A glutamate on a short helix is the landmark of this site, on a restriction endonuclease from Thermococci (possibly a single domain of it). The binder is a nanobody whose CDR2 backbone wraps that glutamate. All structures and binding effects here are computed, and none is an experimental measurement.

Target: MASRSTMVYKALDLGPSLYKPFFDYMHRELKSAENRMLFSRVIEKLFPQQFKMSDVDSVLFKIERNKFGNVIDEKPIAFFELKRKSWRVAERAWANGEIEVNGKQFMRLRRLAKMFNVPYYYFMQVGNYFVVFNVLSVDPSFEVRHENDARDLYAVIPKEEVIVARSVEDLRTDLRILLEKGGL

Starting nanobody: DVQLVESGGGLVQPGGSLRLSCAASGRTFDRYIMGWFRQAPGKEREFVVAIGLLGKTYDAVSLEGRFTISRDNAKNTVYLQINSLRPEDTAVYYCASLFVLNKLNISDPSEYDYWGQGTLVTVSS

Backbone model:
């Protein structure tokens, strides 16, 4: 956790020419979830209907150092969730001025953010756009849809409450603002 | 880095109208909720109205709709139209900006990132 947070921190420190490697790093984190998914299935099978395993894609830590440069404290200051949706999936909600995300996951992310009293930033690539919101800053409506044997819950968020970055350069600017004001 | 500069304050008579402007510097104006606060002499800063990224407005209920906010993202400017002015509206009016991802309570001045210097509105009795 701390070494991956340090990598992300350094990538952001090194300016615009390095933010593509930052997003490639984040993508790699999503692919490595397969190992965690196997462990999660074991836990959920041993204790059916009692527990749910969930991951945090990334955590940003603020580092404190003493006068000799040694790290004396690290505290979490933000969580991140990374998603990608095809434009075809997102198009209808987008036309209605809305963003849709998985409702059950949204509620878990918000609960974690409240427990730690830190923001939980949701980054979603939608076609060529990037959508960014803080789960604590939005007021979604929830919709239940019946697509299979179980109910699917969706959180519907007005675009009023999210940032829409139209390019990687716009996203870099938005991330800079977000991180320069870190330590909420 | 954002700088906010209010203008349009002055002396008006009761029942009159006034339009305040807030010019914002910076490339990211369209990422910020924009709000107006006011501070009468001897009182604490009070929320007046705010406007979201796409034009949703948030009004203080006690002001009875006499205050209308609008924004022009092309000009990086926010406007406050004050109608039916009353002596109790006398205050320094402040423009403030809040990064949308930081919003928890839009009426809480401690959440706002940047503040203008204020513009004085005086309503003669």
């Amino acid at each position: 956790m701390a070494s991956r947070s340090t990598m992300v921190y350094k990538a952001l420190d090194l300016g615009p020419s390095l933010y593509k490697p930052f997003f490639d790093y984040m993508h790699r984190e999503l692919k490595s979830a397969e190992n965690r998914m196997l462990f999660s299935r074991v836990i959920e099978k041993l204790f059916p209907q009692q527990f749910k395993m969930s991951d945090v894609d990334s955590v940003l830590f603020k580092i404190e150092r003493n006068k000799f440069g040694n790290v004396i404290d690290e505290k979490p200051i933000a969580f991140f969730e990374l998603k990608r949706k095809s434009w075809r999936v997102a198009e209808r909600a987008w036309a209605n001025g809305e963003i849709e995300v998985n409702g059950k996951q949204f509620m878990r992310l918000r609960r974690l953010a409240k427990m730690f009293n830190v923001p939980y930033y949701y980054f979603m690539q939608v076609g060529n756009y990037f959508v960014v919101f803080n789960v604590l800053s939005v007021d979604p409506s929830f919709e239940v849809r019946h697509e299979n044997d179980a109910r699917d819950l969706y959180a519907v968020i007005p675009k009023e409450e999210v940032i829409v970055a139209r390019s990687v350069e716009d996203l870099r600017t938005d991330l800079r603002i977000l991180l320069e004001k870190g330590g909420l | 880095d954002v700088q906010l500069v209010e203008s349009g304050g002055g002396l008006v008579q009761p029942g009159g109208s006034l339009r305040l402007s807030c010019a914002a510097s910076g490339r990211t104006f369209d990422r910020y909720i924009m709000g107006w606060f006011r501070q009468a002499p001897g009182k604490e800063r009070e929320f007046v109205v705010a406007i979201g990224l796409l034009g949703k407005t948030y009004d203080a209920v006690s002001l009875e709709g006499r205050f209308t906010i609008s924004r022009d993202n092309a000009k990086n400017t926010v406007y406050l139209q004050i109608n039916s002015l009353r002596p109790e509206d006398t205050a320094v009016y402040y423009c403030a900006s809040l990064f949308v991802l930081n919003k928890l309570n839009i009426s809480d001045p401690s959440e706002y990132d940047y503040w203008g210097q204020g513009t004085l509105v005086t309503v003669s009795s």

Numbering is sequential along each chain. The binder residues discussed run up to 114, and the target's start at 117. The glutamate is the target's Glu160. Nearby, CDR3 covers a hydrophobic patch around the target's Ile163, Ile177 and Leu178, while CDR1's Arg31 pairs with Asp174. Each design is built on and compared with the reference, the best design so far.

## Design 1: V100I

V100I is predicted to improve binding. In CDR3, Val100 rests against the target's Glu161 and Ile163. Isoleucine keeps both and reaches Val162, so its extra carbon probably fills spare room. Although the binder's Arg31 loses a hydrogen bond to the Val164 backbone, this becomes the reference.

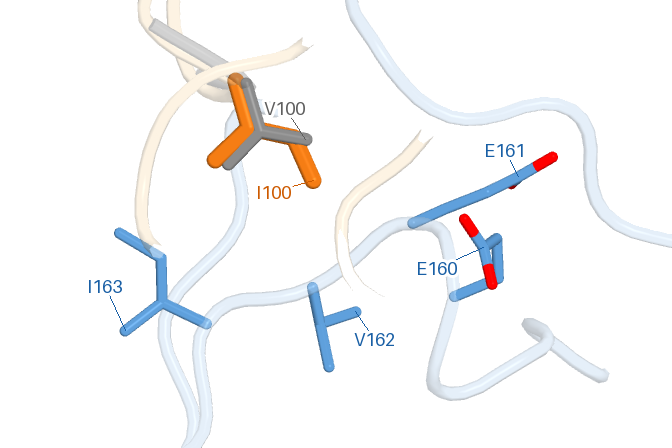
V100I beside target residues Glu160 to Ile163, with the old side chain gray, the new one orange and the target's residues blue. The close-ups each come from a single predicted structure, whose polar contacts are dashed; a bond that most other predictions lack is treated as absent in the text.

## Design 2: L53S+L98E

L53S+L98E is predicted to impair binding severely. In the reference, Leu53 bonds to the target's Glu160 through its backbone, and Leu98 has no lasting target contact. The variant cannot be placed reliably. Either leucine may support its loop's shape, which a polar replacement could disturb.

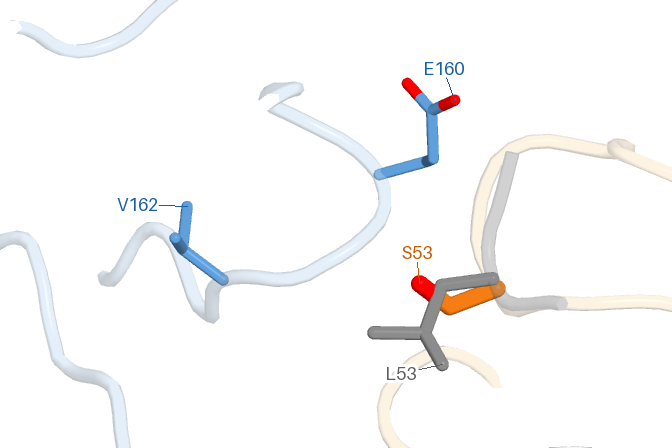
L53S with the target's Glu160 and Val162.

## Design 3: R31K+L104R

With R31K+L104R, predicted binding is impaired. Lys31 retains the salt bridge to the target's Asp174 but no longer lies against it. Arg104 keeps leucine's contact with Leu136 and adds a hydrogen bond to Asn117, while the binder's Tyr114 slips off Lys181. Neither edit can be blamed separately.

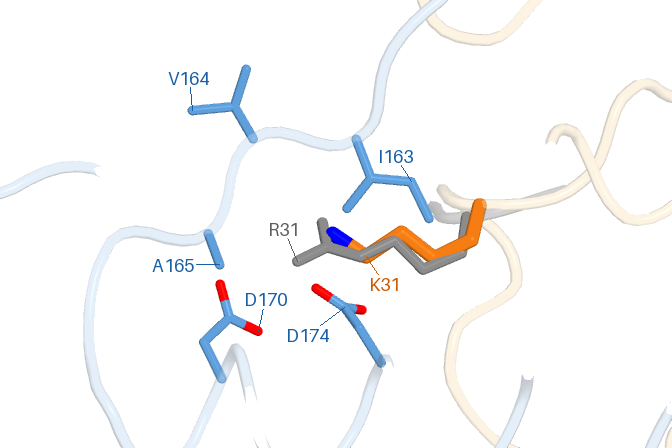
R31K with the target's Ile163, Val164, Ala165, Asp170 and Asp174.

## Design 4: L53K+N102G

L53K+N102G is expected to impair binding greatly, and yields no trustworthy pose. The reference has Leu53 at the target's Glu160 and Asn102 against Gly182. A lysine might seem suited to the glutamate, but that bond comes from the binder's backbone. Glycine may also loosen CDR3.

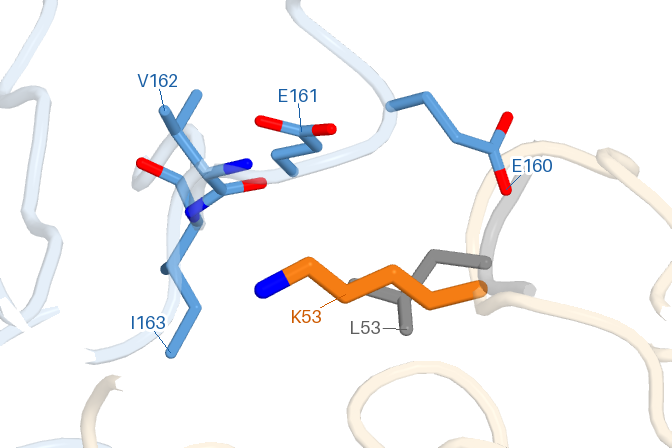
L53K, laid onto the earlier design's pose, with target residues Glu160 to Ile163.

## Design 5: T28I+R31Y

The CDR1 pair T28I+R31Y is predicted to impair binding. Ile28 loses threonine's contact with the target's Ile177. Tyr31 reaches Ile177 instead, but offers Asp174 only a neutral hydrogen bond in place of a salt bridge. Losing the charge pair is a plausible cost, even as the binder's Phe99 gains contact with Lys181.

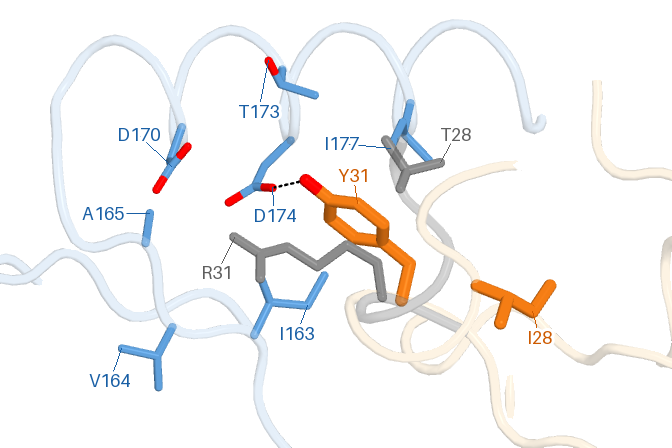
R31Y and T28I with target residues including Ile163, Asp174 and Ile177.

## Design 6: K56R+K103G

K56R+K103G sharply impairs predicted binding. In the reference, Lys56 holds the target's Glu160, and Lys103 forms hydrogen bonds with Ser137 through both backbone and side chain. The variant has no dependable pose. Glycine removes that side chain and may make CDR3 too flexible.

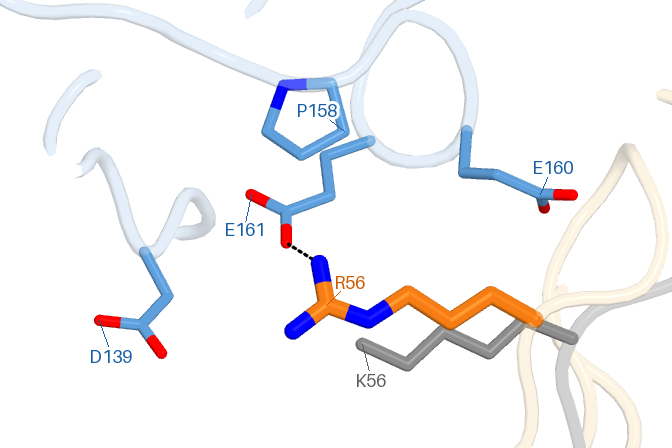
K56R with the target's Asp139, Pro158, Glu160 and Glu161.

## Design 7: R31I+K103R

R31I+K103R is modelled to impair binding. Ile31 touches the target's Ile163 and Ile177 but abandons Asp174. Arg103 preserves the Ser137 bonds and adds a salt bridge to Asp139, and the binder's Phe99 reaches Lys181. These gains may not repay leaving Asp174 unpaired.

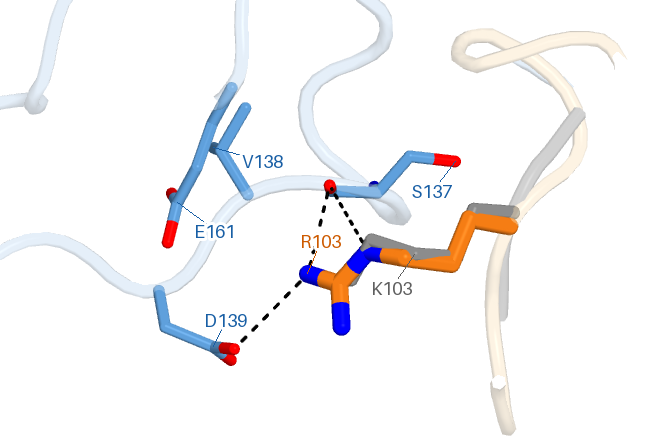
K103R with the target's Ser137, Val138, Asp139 and Glu161.

## Design 8: T28P+F99V

For T28P+F99V, the prediction is heavily impaired binding, with the nanobody's placement uncertain. In the reference, Thr28 touches the target's Ile177, and Phe99 spans Ile163, Ile177 and Leu178. Valine is probably too short to cover that patch, and proline may distort CDR1.

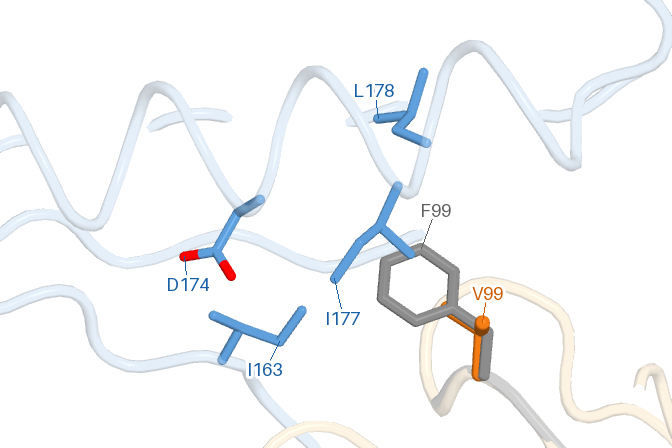
F99V with the target's Ile163, Asp174, Ile177 and Leu178.

## Design 9: K56R

K56R alone leaves predicted binding essentially unchanged. Arginine keeps lysine's contacts with the target's Glu160 and adds a salt bridge to Glu161, perhaps too exposed to water to matter. The reference stays. This result points to K103G as the likely trouble in design 6.

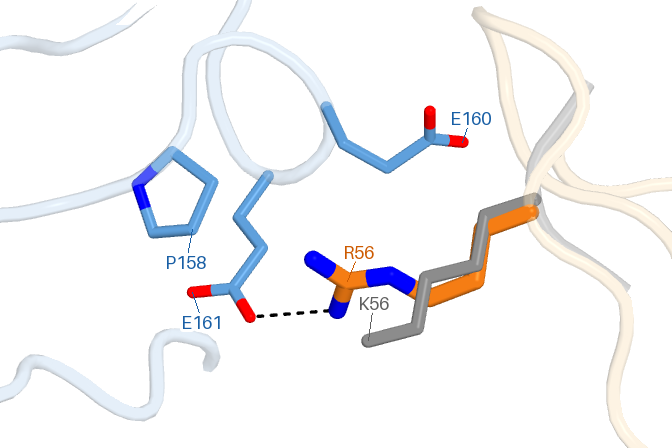
K56R with the target's Pro158, Glu160 and Glu161.

## Design 10: K56R+F99W

K56R+F99W is predicted to improve binding. Arg56 again pairs with the target's Glu161. Trp99 gives up Ile163 but stretches across Ile177, Leu178 and Lys181, and the binder's Asp113 gains a salt bridge to Lys181. Arg31 and Tyr114 lose some close contact with Asp174 and Lys181, respectively. Since K56R alone was neutral, the larger ring probably supplies the gain. Both edits enter the reference.

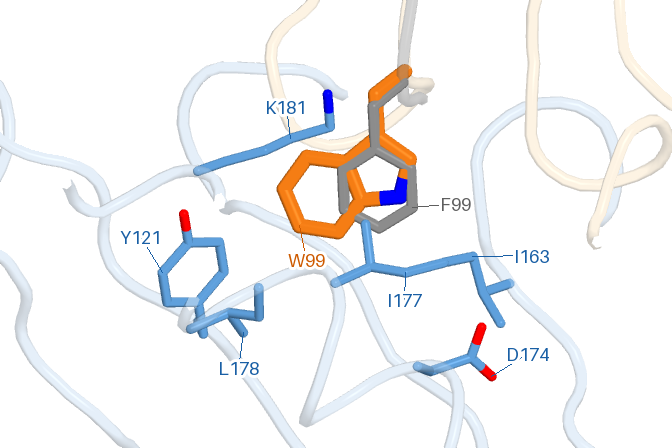
F99W with target residues including Ile163, Ile177, Leu178 and Lys181.

## Design 11: G55H+I100W

Predicted binding is badly impaired by G55H+I100W, and no reliable complex emerges. In the reference, Gly55 bonds through its backbone to the target's Glu160, and Ile100 fits against Glu161 and Ile163. Histidine may strain the CDR2 turn, and tryptophan may overfill a space that suits isoleucine.

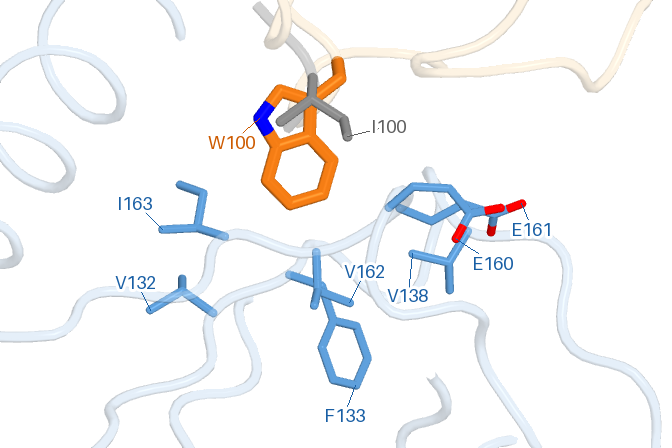
I100W with target residues including Val132, Phe133, Glu161 and Ile163.

## Design 12: L104R+Y114N

L104R+Y114N is expected to improve binding. Arg104 stays against the target's Leu136 and adds a hydrogen bond to Asn117. Tyr114 only grazed Lys181, and Asn114 makes no lasting contact. The new bond may help, but it also appeared in the unfavorable design 3, and neither edit is tested alone. Both are carried into the reference.

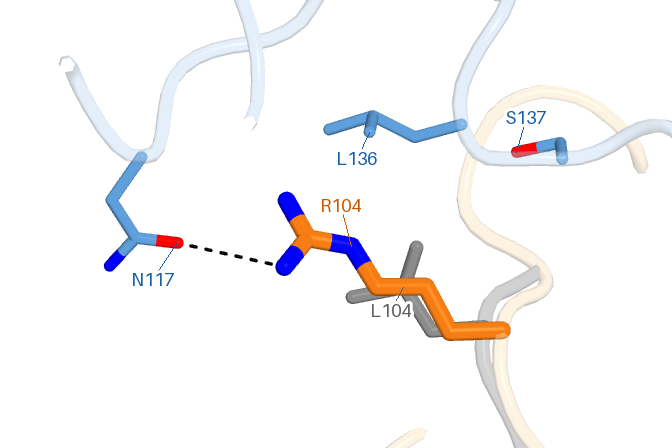
L104R with the target's Asn117, Leu136 and Ser137.

## Design 13: L53Y+W99L

L53Y+W99L is predicted to impair binding substantially. Tyr53 keeps the backbone bond to the target's Glu160, but Leu99 retains only Ile177, losing Leu178 and Lys181. The binder's Leu101 shifts from Tyr121 toward Leu178, and Asp113 loses its salt bridge. Arg31 regains its Val164 bond, apparently too little to offset thinner coverage of the patch.

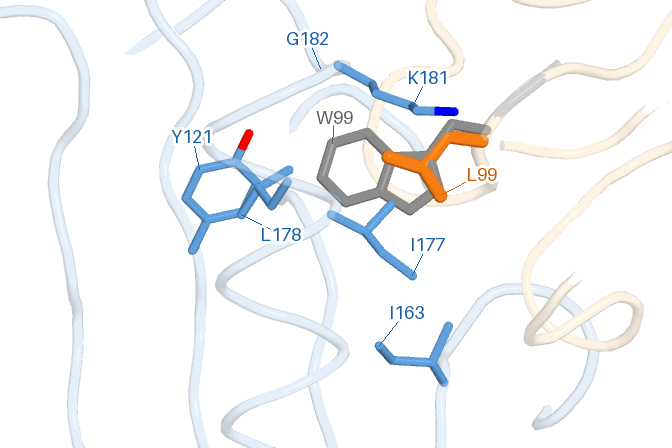
W99L with target residues including Tyr121, Ile177, Leu178 and Lys181.

## Design 14: G55T+R56L

G55T+R56L strongly impairs modelled binding. Thr55 adds a side-chain hydrogen bond to the target's Glu160, while Leu56 gains Pro158 but forfeits the Glu161 salt bridge. The binder's Leu53 trades its backbone bond to Glu160 for simple contact, and Leu54 leaves Lys159. This rearrangement suggests that the loop needs glycine's flexibility, a positive charge at 56, or both.

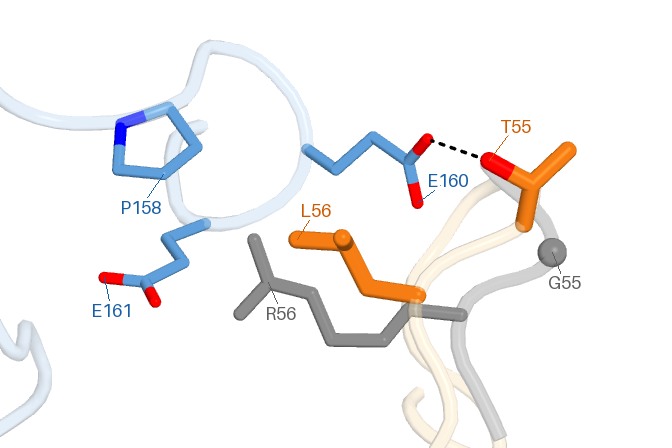
R56L and G55T with the target's Pro158, Glu160 and Glu161.

## Design 15: L54H+W99L

With L54H+W99L, binding is predicted to be greatly impaired. His54 still touches the target's Glu160 but loses Lys159, and the backbone bonds from binder positions 54, 55 and 56 to Glu160 disappear. Leu99 again holds only Ile177, and Asp113 loses its salt bridge, though Leu101 reaches Leu178. Both regions suffer, so either edit could be responsible.

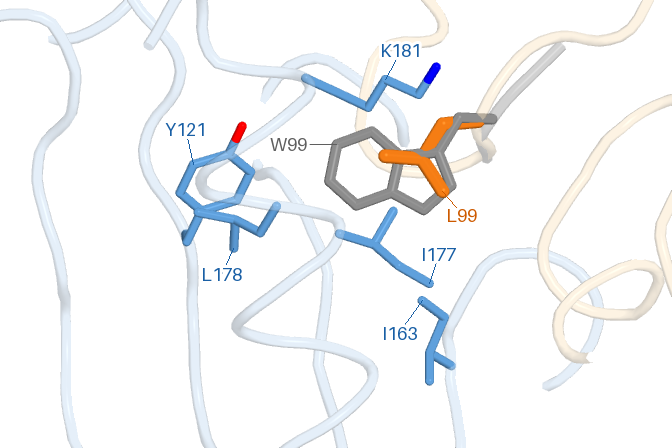
W99L with the target's Tyr121, Ile163, Ile177, Leu178 and Lys181.

## What this target wants

Design 12 is the best overall, carrying K56R+F99W+V100I+L104R+Y114N. Its modelled interface is confident, and its predicted binding is greatly improved over the start.

Final nanobody: DVQLVESGGGLVQPGGSLRLSCAASGRTFDRYIMGWFRQAPGKEREFVVAIGLLGRTYDAVSLEGRFTISRDNAKNTVYLQINSLRPEDTAVYYCASLWILNKRNISDPSEYDNWGQGTLVTVSS

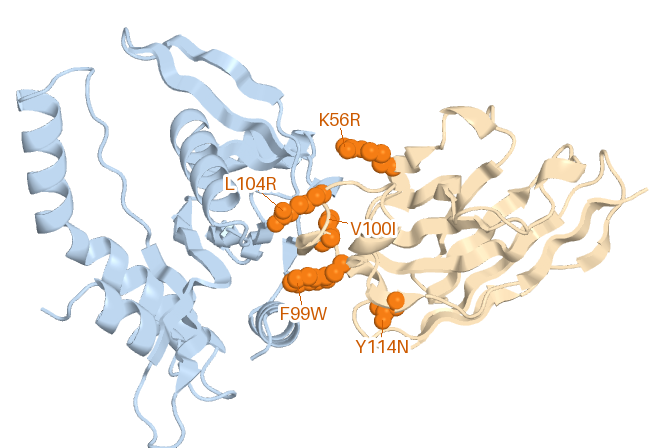
The final complex, with the target pale blue, the binder pale orange and side chains that differ from the start as orange spheres.

The predictions favor a CDR2 whose backbone surrounds the target's Glu160, with Leu53, Leu54, Gly55 and either lysine or arginine at 56. In CDR3 they favor a large aromatic at 99, preferably tryptophan, across the target's Ile177, Leu178 and Lys181, and isoleucine at 100 against Ile163. The binder's Leu101, never edited, sits among Tyr121, Val132, Phe133 and Ile163.

Polar contacts border this core: the binder's Arg31 meets Asp174, Lys103 meets Ser137, Arg104 meets Asn117, and Asp113 meets Lys181. Arg104 is favored only as tested, alongside Asn114.

The predictions discourage shrinking position 99, putting tryptophan at 100, replacing Arg31, altering positions 53 to 55, or introducing glycine at 102 or 103. These cautions come from paired edits, so each is provisional. An added salt bridge or hydrogen bond does not by itself ensure better predicted binding.